# Reworking a nanobody against an acyl carrier protein, one variant at a time

The target is the acyl carrier protein from Alphaproteobacteria.

Target sequence: MTTPLTDAETLRAWLKSYISAVLDLEADTVSTAVPFDSYGLDSVEAVIMAGVMEEEFSIRIDPTMVFEDPSIDGLVKALQGAGLVR

Starting nanobody: QVQLVESGGGLVQSGDSLRLSCTASGRTLGILIMGWYRQAPGKRRELVADIVLGGYTMYADSVKGRFTISRDNTKDTVYLQMNSLKPEDTAVYYCNAFDYVITEQYWGKGTQVTVSS

A model of the two together, with the target as the first chain:
């Protein structure tokens, strides 16, 4: 009785959607490869995003993990490395 | 409960420097992020800079290269060094702290910075 891990592409799409909604941006302007501050996501917003992601995907995220490589691709890679995303 | 007290504001001339400080007191163990926002008359409050426990910093584009945020975790104090001040930096500057344990933001009462030409 185990919950399947979310795949990286599902998570990447969710992050783009979340960020574009929070910042009132068009989703295609939210690059997965650039730092969060490049399109105006501040540090508090990033930590809140991680908390929402914890609830959405039933995972636990150390809030400092967001800042190790602060882009969508960086966060997904960190979560894959921690075994939380496949 | 966290209380934030700002100091260091004032009236200065264009090109001058000011240093703001903000000290948090109360239940501060969960504070992950401290920062500064500002609000000019008729404008929305905007982020100026923040700093995460561990040293990651962010700055608004309008202040990059002129302002520096730093943090003394032993005193629960954040500083904003503001160099090369311009009249458009005139605003009330608010200290902000984010507690990640209870997901709460706290705000100071603000300190006025006025930059004349």
């Amino acid at each position: 009785m185990t919950t399947p891990l979310t795949d990286a592409e599902t998570l990447r799409a969710w992050l783009k959607s979340y960020i574009s909604a929070v910042l009132d941006l068009e989703a295609d302007t939210v690059s997965t490869a650039v730092p969060f501050d490049s399109y105006g996501l501040d540090s508090v917003e990033a930590v809140i995003m991680a908390g929402v992601m914890e609830e959405e995907f039933s995972i636990r995220i150390d809030p400092t993990m967001v800042f190790e490589d602060p882009s969508i691709d960086g966060l997904v890679k960190a979560l894959q490395g921690a075994g939380l995303v496949r | 409960q966290v209380q934030l007290v700002e100091s260091g504001g004032g009236l200065v001339q264009s090109g001058d420097s000011l240093r703001l400080s903000c000290t948090a007191s109360g239940r501060t163990l969960g504070i992950l992020i401290m920062g500064w926002y500002r609000q000019a008359p008729g404008k929305r409050r905007e982020l100026v800079a923040d700093i995460v426990l561990g040293g990651y910093t962010m700055y608004a584009d309008s202040v990059k290269g002129r302002f520096t945020i730093s943090r003394d975790n032993t005193k629960d104090t954040v500083y904003l060094q503001m160099n090369s001040l311009k009249p458009e930096d005139t605003a009330v500057y608010y200290c902000n702290a984010f507690d990640y344990v209870i997901t709460e933001q706290y705000w100071g009462k603000g300190t006025q910075v006025t930059v004349s030409s």

Every effect on binding described here comes from a computed judgement of the modelled interface, and none was measured in an experiment. Residue numbers simply count along each sequence as shown, not by an antibody numbering scheme.

## 1. Positions 53 and 103

The first variant put isoleucine in place of Leu53 in CDR2 and tryptophan in place of Thr103 in CDR3. Together, these mutations likely left complex formation about as favorable as before. Neither original side chain had a steady contact with the target. Ile53 still had none, while Trp103 packed against the target's Val47. That new contact brought no clear predicted gain, and the contacts do not say why. The parent sequence stayed as it was.

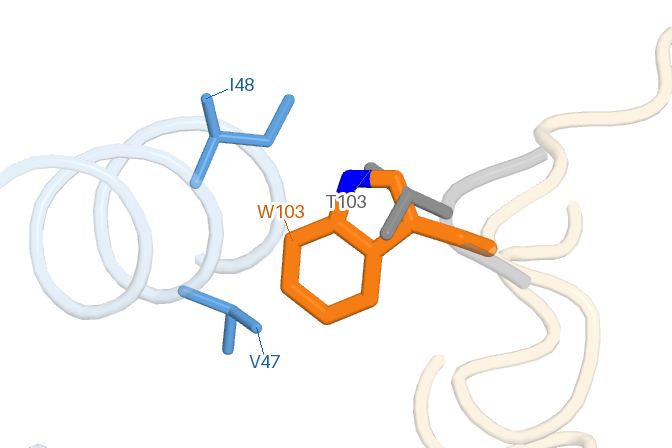
Tryptophan in place of Thr103, with the old side chain in gray, the new one in orange and the target's Val47 and Ile48 in blue. In every panel, a dashed line is a polar contact in that particular model; the description keeps to bonds found in a majority of the models.

## 2. Positions 32, 56 and 100

This variant carried lysine in place of Leu32 (CDR1), leucine in place of Tyr56 (CDR2) and glutamine in place of Tyr100 (CDR3). The three mutations were thought to leave the binder far less able to bind the target. In the parent sequence, Leu32 packed on the target's Val47 and Pro63, Tyr56 on Phe67 and Pro70, and Tyr100 on Pro63. The variant could not be placed reliably on the target, so its own contacts cannot be read. Putting a charged and a polar side chain where nonpolar contacts had been may have contributed, but the three effects cannot be separated. The parent sequence was kept.

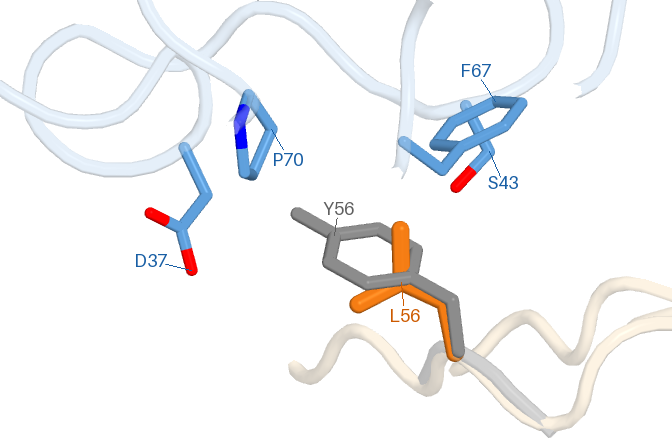
Leucine in place of Tyr56, laid onto the earlier design's pose, near the target's Asp37, Ser43, Phe67 and Pro70.

## 3. Position 100

Here a single mutation was made: phenylalanine in place of Tyr100 in CDR3. With it, the predicted affinity of the binder for the target fell, a plain loss. Tyr100 had packed on the target's Pro63; Phe100 kept that contact and added Val47. The packing therefore does not explain the result. Phenylalanine differs from tyrosine only in lacking the hydroxyl group, so that polar group may matter here, although no hydrogen bond from it was seen in this parent sequence. Tyr100 was retained.

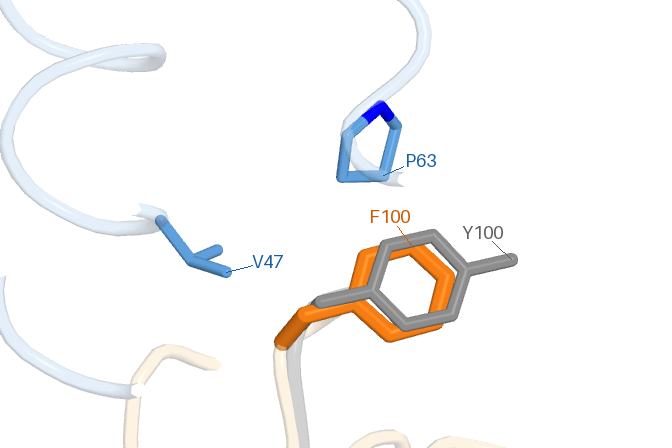
Phenylalanine in place of Tyr100, beside the target's Val47 and Pro63.

## 4. Positions 98 and 100

Two CDR3 aromatics were exchanged together: leucine in place of Phe98 and leucine in place of Tyr100. This variant was predicted to lose a great deal of affinity for the target. Phe98 had packed on the target's Val44, Val47 and Ile48, and Leu98 no longer reached Ile48. Leu100 still packed on Pro63, as Tyr100 had. Elsewhere, the binder's Met58 lost its contact with Ser43. Smaller, non-aromatic side chains probably filled this surface less well, though the pair does not show which exchange cost more. Neither was carried forward.

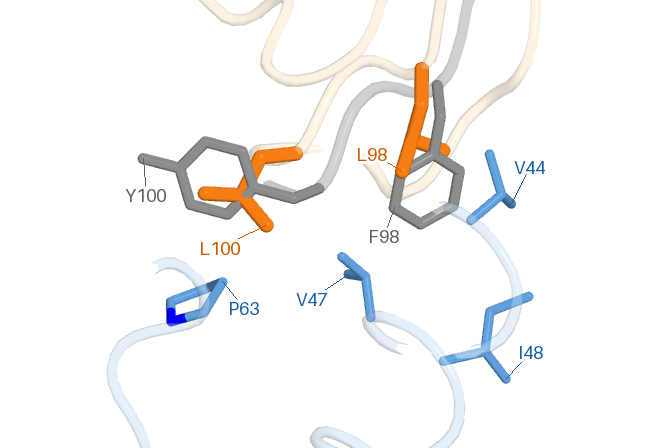
Leucine in place of both Phe98 and Tyr100, near the target's Val44, Val47, Ile48 and Pro63.

## 5. Positions 33, 52 and 56

The next variant combined asparagine in place of Ile33 (CDR1) with tyrosine in place of Val52 and phenylalanine in place of Tyr56 (both CDR2). Due to these mutations, the modelled interaction was severely undermined. Ile33 had packed on the target's Ser43 and Val44, Val52 on Phe67, and Tyr56 on Phe67 and Pro70. No dependable placement emerged for the variant, leaving nothing firm to compare. Polar asparagine is a poor match for the nonpolar part of Ile33's surroundings, which may be one factor among three. The parent sequence was unchanged.

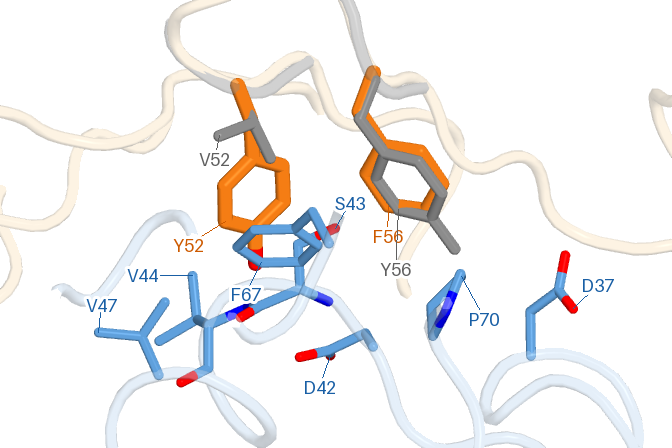
Tyrosine in place of Val52 and phenylalanine in place of Tyr56, laid onto the earlier design's pose, near the target's Asp37, Asp42, Ser43, Val44, Val47, Phe67 and Pro70.

## 6. Positions 33, 50 and 58

This variant had threonine in place of Ile33 (CDR1), glutamate in place of Asp50 and threonine in place of Met58 (both CDR2). The combination likely disfavored complex formation strongly. Ile33 had packed on the target's Ser43 and Val44, Asp50 had formed a hydrogen bond to Ser43, and Met58 had packed on Asp37, Asp42 and Ser43. The modelled position of the variant was too uncertain to show which contacts survived. All three mutations altered residues around Ser43, and threonine offers less nonpolar surface than isoleucine or methionine, a possible part of the cause. None was kept.

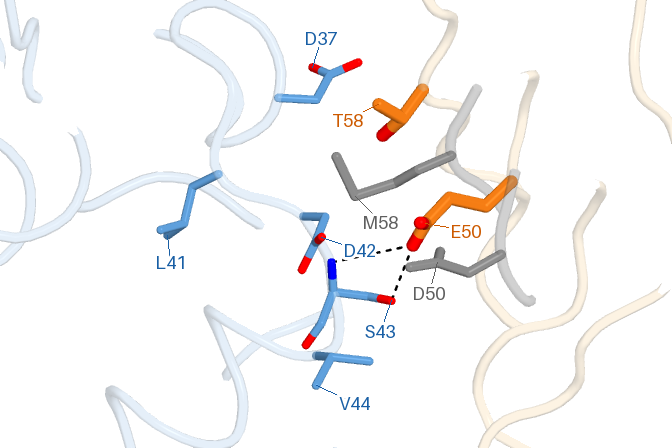
Glutamate in place of Asp50 and threonine in place of Met58, near the target's Asp37, Leu41, Asp42, Ser43 and Val44.

## 7. Positions 56 and 58

Two CDR2 residues changed here, with phenylalanine in place of Tyr56 and valine in place of Met58. The variant was thought to leave this binder far less able to bind the target. Tyr56 had packed on the target's Phe67 and Pro70, and Met58 on Asp37, Asp42 and Ser43. Again, the variant's pose was too doubtful to yield contacts. Valine is shorter than methionine and may not span the same residues, but the loss of the tyrosine hydroxyl could equally have played a part. The parent sequence still stood.

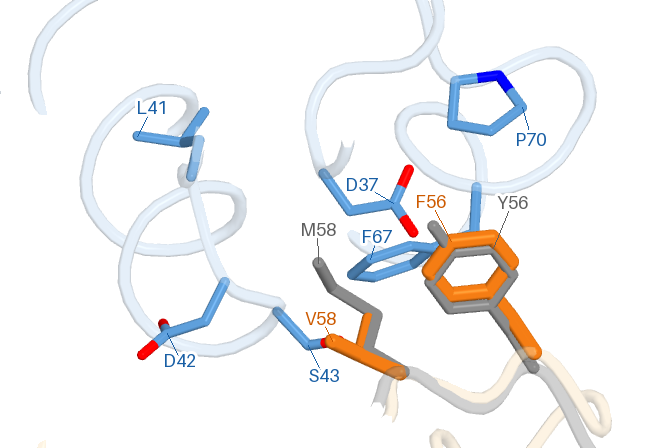
Phenylalanine in place of Tyr56 and valine in place of Met58, near the target's Asp37, Leu41, Asp42, Ser43, Phe67 and Pro70.

## 8. Positions 32, 98 and 101

This variant joined valine in place of Leu32 (CDR1) to tyrosine in place of Phe98 and arginine in place of Val101 (both CDR3). With these mutations, the predicted affinity of the binder for the target rose clearly. Val32 kept the packing on the target's Val47 and Pro63, and Tyr98 kept Val44, Val47 and Ile48. Arg101, like Val101, made no steady contact. The binder's Ile33 gained Val47, and Tyr100 gained Val47 and Ala50, while Tyr56 lost Pro70 and Met58 lost Ser43. The gains around Val47 may have outweighed those losses, but no single mutation can be credited. All three entered the parent sequence.

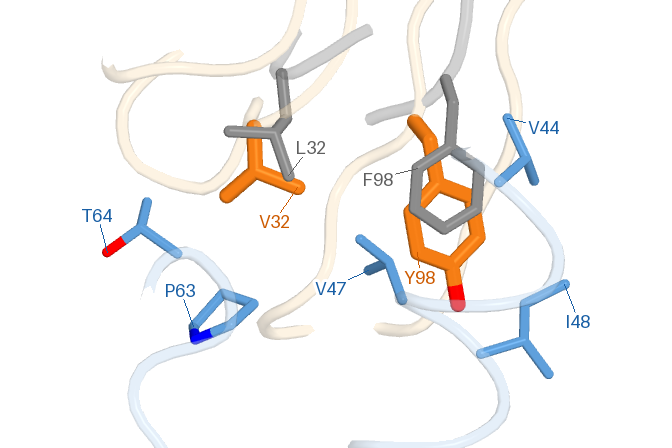
Valine in place of Leu32 and tyrosine in place of Phe98, near the target's Val44, Val47, Ile48, Pro63 and Thr64.

## 9. Positions 53 and 56

On the new parent sequence, phenylalanine in place of Leu53 was paired with aspartate in place of Tyr56, both in CDR2. The variant was predicted to lose much of its affinity for the target. Leu53 had packed on the target's Thr64 and Tyr56 on Phe67. The variant did not settle into a trustworthy pose. Aspartate brings a negative charge to a place where an aromatic ring had met Phe67, a likely mismatch, though the larger side chain at position 53 may also have contributed. Both mutations were dropped.

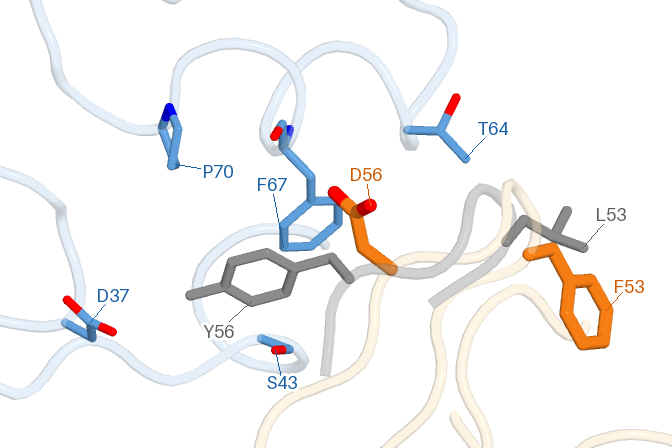
Phenylalanine in place of Leu53 and aspartate in place of Tyr56, near the target's Asp37, Ser43, Thr64, Phe67 and Pro70.

## 10. Position 33

One mutation was made in CDR1: valine in place of Ile33. Due to this change alone, the interaction was predicted to be plainly reinforced. Ile33 had packed on the target's Ser43, Val44 and Val47, and Val33 packed on the same three residues. The list of contacts therefore does not account for the gain. Valine is slightly smaller and equally nonpolar, so it may simply fit a little better. Val33 joined the parent sequence.

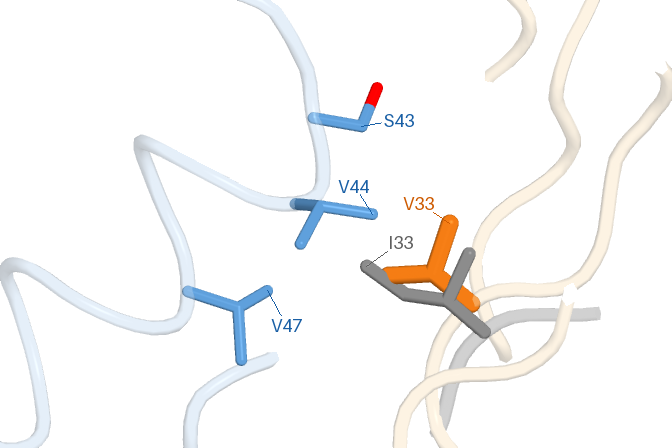
Valine in place of Ile33, beside the target's Ser43, Val44 and Val47.

## 11. Positions 52, 56 and 100

The mutations here were aspartate in place of Val52 and tryptophan in place of Tyr56 in CDR2, with arginine in place of Tyr100 in CDR3. Together they likely disfavored complex formation to a large degree. Val52 had packed on the target's Phe67, and Tyr56 on Phe67 and Pro70. Tyr100 had packed on Val47, Ala50, Gly51, Glu54 and Pro63, with hydrogen bonds to Glu54 and to the backbone of Ile61. The variant's placement was unreliable. Introducing charge at two largely nonpolar contact points probably hurt, but the shares are unknown. The parent sequence was retained.

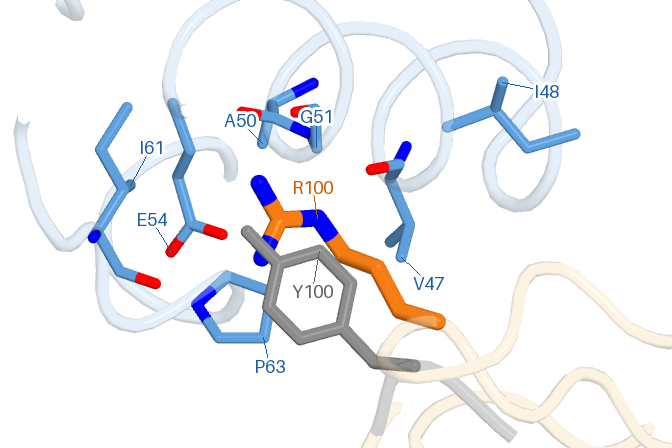
Arginine in place of Tyr100, laid onto the earlier design's pose, near the target's Val47, Ile48, Ala50, Gly51, Glu54, Ile61 and Pro63.

## 12. Position 56

A single CDR2 mutation placed glycine at position 56 in place of Tyr56. The variant was thought to leave this binder far less able to bind the target. Tyr56 had packed on the target's Phe67 and Pro70; Gly56 made no steady contact at all. Glycine has no side chain to replace the aromatic ring, which plausibly explains the loss. Because nothing else changed, this result speaks directly for the side chain at position 56. Tyr56 stayed.

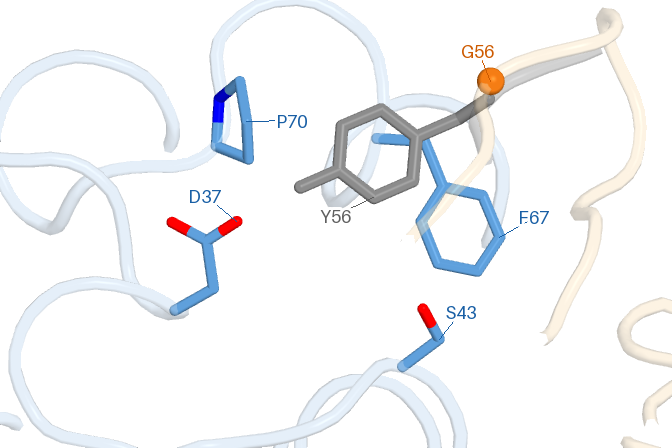
Glycine in place of Tyr56, near the target's Asp37, Ser43, Phe67 and Pro70.

## 13. Positions 99 and 103

Two CDR3 mutations were combined: glutamate in place of Asp99 and tryptophan in place of Thr103. With them, the affinity of the binder for the target was predicted to rise clearly. Neither original residue had a steady contact, and Glu99 made none either. Trp103, however, packed on the target's Ile48, Gly51 and Val52, and the binder's Arg101 gained a hydrogen bond to the backbone of Ile61. The large aromatic surface of tryptophan is a reasonable source of the gain, though glutamate's share was not tested separately. Both mutations were carried forward.

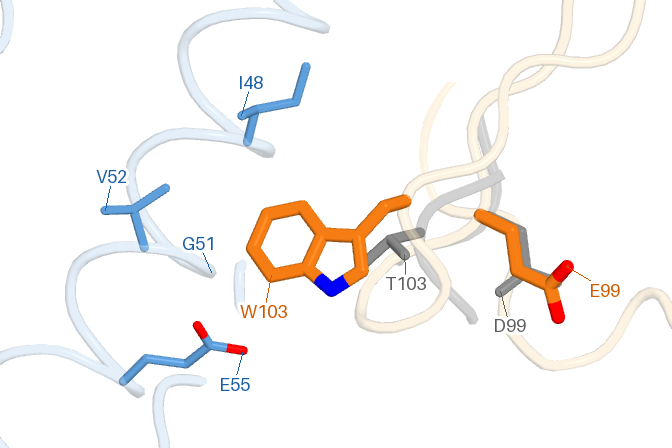
Glutamate in place of Asp99 and tryptophan in place of Thr103, near the target's Ile48, Gly51, Val52 and Glu55.

## 14. Positions 33, 52 and 103

This variant returned isoleucine to position 33 in place of Val33 (CDR1), and added alanine in place of Val52 (CDR2) and serine in place of Trp103 (CDR3). It was predicted to lose affinity for the target by a wide margin. Ile33 kept Ser43, Val44 and Val47 and added Phe67, while Ala52 still packed on Phe67. Ser103 lost all of Trp103's contacts with Ile48, Gly51 and Val52. The binder's Val32 also lost Val47, and Tyr100 its hydrogen bond to the backbone of Ile61. Losing tryptophan's nonpolar surface is a likely contributor, but not an isolated one. The parent sequence was kept.

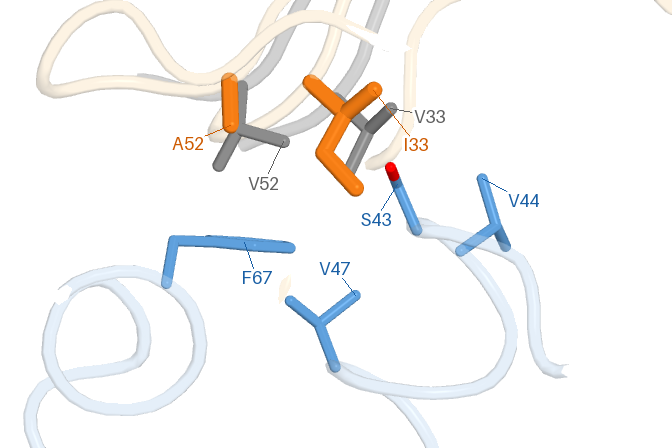
Isoleucine in place of Val33 and alanine in place of Val52, near the target's Ser43, Val44, Val47 and Phe67.

## 15. Positions 33, 50 and 101

Alanine in place of Val33 (CDR1), glutamate in place of Asp50 (CDR2) and threonine in place of Arg101 (CDR3) came together here. Due to these mutations, the predicted interaction was heavily undermined. Val33 had packed on the target's Ser43, Val44 and Val47, and Asp50 had a hydrogen bond to Ser43. Arg101 had a salt bridge with Glu54 and a hydrogen bond to the backbone of Ile61, and it packed on Arg60 despite the like charge. The variant had no well-defined pose. Uncharged threonine cannot form that salt bridge, which may be part of the reason. None of the three was adopted.

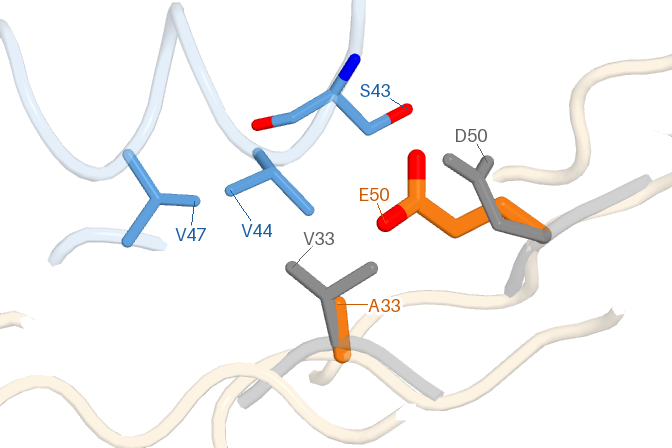
Alanine in place of Val33 and glutamate in place of Asp50, laid onto the earlier design's pose, near the target's Ser43, Val44 and Val47.

## 16. Positions 29 and 53

This variant had phenylalanine in place of Leu29 in CDR1 and isoleucine in place of Leu53 in CDR2. The pair likely left complex formation roughly unaffected. Neither Leu29 nor Phe29 had a steady contact with the target, and Ile53 packed on Thr64 just as Leu53 had. Leucine and isoleucine are similar in size and both nonpolar, consistent with so little change. The parent sequence was not altered.

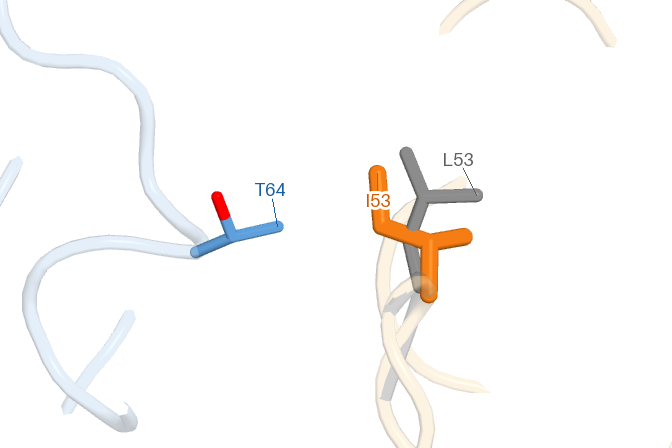
Isoleucine in place of Leu53, beside the target's Thr64.

## 17. Positions 52 and 98

Alanine in place of Val52 in CDR2 was joined by arginine in place of Tyr98 in CDR3. The variant was thought to leave this binder far less able to bind the target. Val52 had packed on the target's Phe67, and Tyr98 on Val44, Val47 and Ile48. The model gave no placement firm enough to show what replaced them. A positive charge facing three nonpolar residues is a probable source of trouble, although the smaller side chain at position 52 may have added to it. Both parent residues remained.

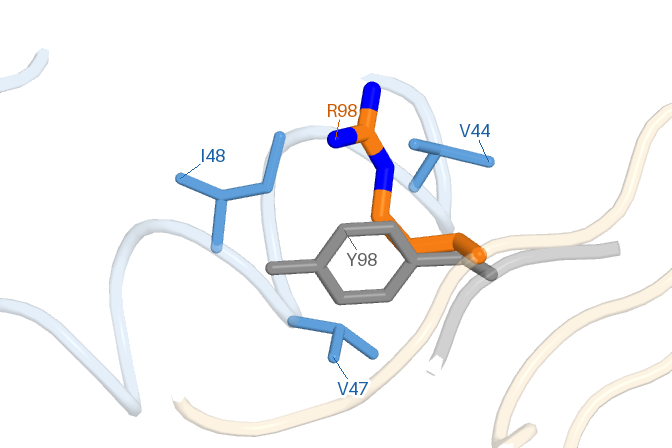
Arginine in place of Tyr98, near the target's Val44, Val47 and Ile48.

## 18. Positions 58, 100 and 105

The last variant put asparagine in place of Met58 (CDR2), asparagine in place of Tyr100 and tyrosine in place of Gln105 (both CDR3). With these mutations, the predicted affinity of the binder for the target fell sharply. Met58 had packed on the target's Asp37 and Asp42, whereas Asn58 made only faint contact with Asp37 and Ser43. Asn100 kept Val47 but lost Ala50, Gly51, Glu54 and Pro63, along with both hydrogen bonds. Tyr105 packed on Val44, which Gln105 had only grazed, while the binder's Val33 lost Val47. The smaller, non-aromatic side chain at position 100 probably cost the most contacts, but its effect was not isolated. The parent sequence stood.

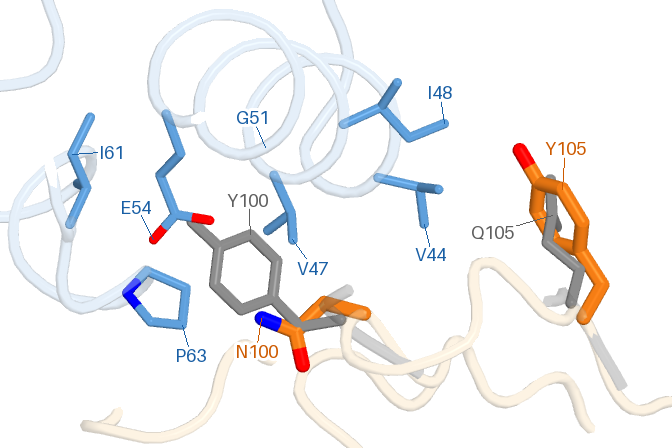
Asparagine in place of Tyr100 and tyrosine in place of Gln105, near the target's Val44, Val47, Ile48, Gly51, Glu54, Ile61 and Pro63.

## The final design

The best design was therefore the variant from section 13, with Val32, Val33, Tyr98, Glu99, Arg101 and Trp103. It was predicted to bind far better than the starting nanobody.

Final nanobody: QVQLVESGGGLVQSGDSLRLSCTASGRTLGIVVMGWYRQAPGKRRELVADIVLGGYTMYADSVKGRFTISRDNTKDTVYLQMNSLKPEDTAVYYCNAYEYRIWEQYWGKGTQVTVSS

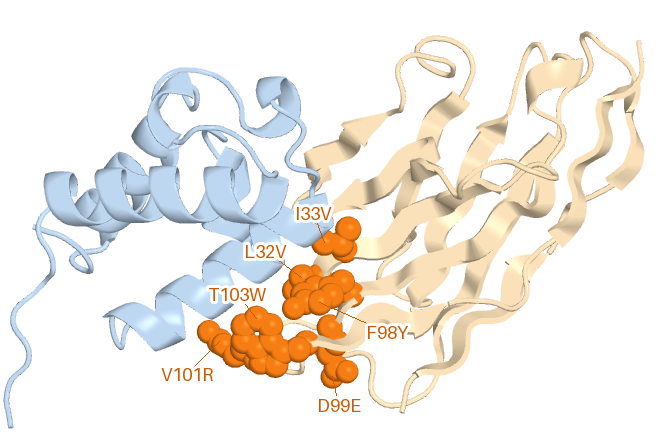
The whole final complex, with the target in pale blue, the binder in pale orange and the side chains that differ from the start as orange spheres.

## What this target wants from a binder

The predictions favor a nonpolar, partly aromatic surface laid over the target's Val44, Val47, Ile48, Pro63 and Phe67, with a few polar contacts at its edge. In CDR1, positions 32 and 33 suit compact nonpolar side chains. Valine instead of isoleucine at 33 helped on its own, while valine at 32 was tested only in company.

In CDR2, position 56 needs a substantial side chain: glycine alone was costly. Tyrosine is the safest choice, since every replacement did badly, though the others were never tested alone. Keeping Asp50, Val52 and Met58 is also favored, with the same reservation. Position 53 tolerates leucine or isoleucine.

In CDR3, Tyr100 is central. Even phenylalanine weakened predicted binding, so both the ring and the hydroxyl seem worth keeping. An aromatic residue at 98 and tryptophan at 103 suit the nonpolar helix surface, and arginine at 101 can pair with Glu54. The support for these three comes from combined mutations, and tryptophan at 103 showed no clear benefit in the starting background.

What the predictions advise against is placing charged or small polar side chains at the nonpolar contacts, or trimming away the large aromatic ones.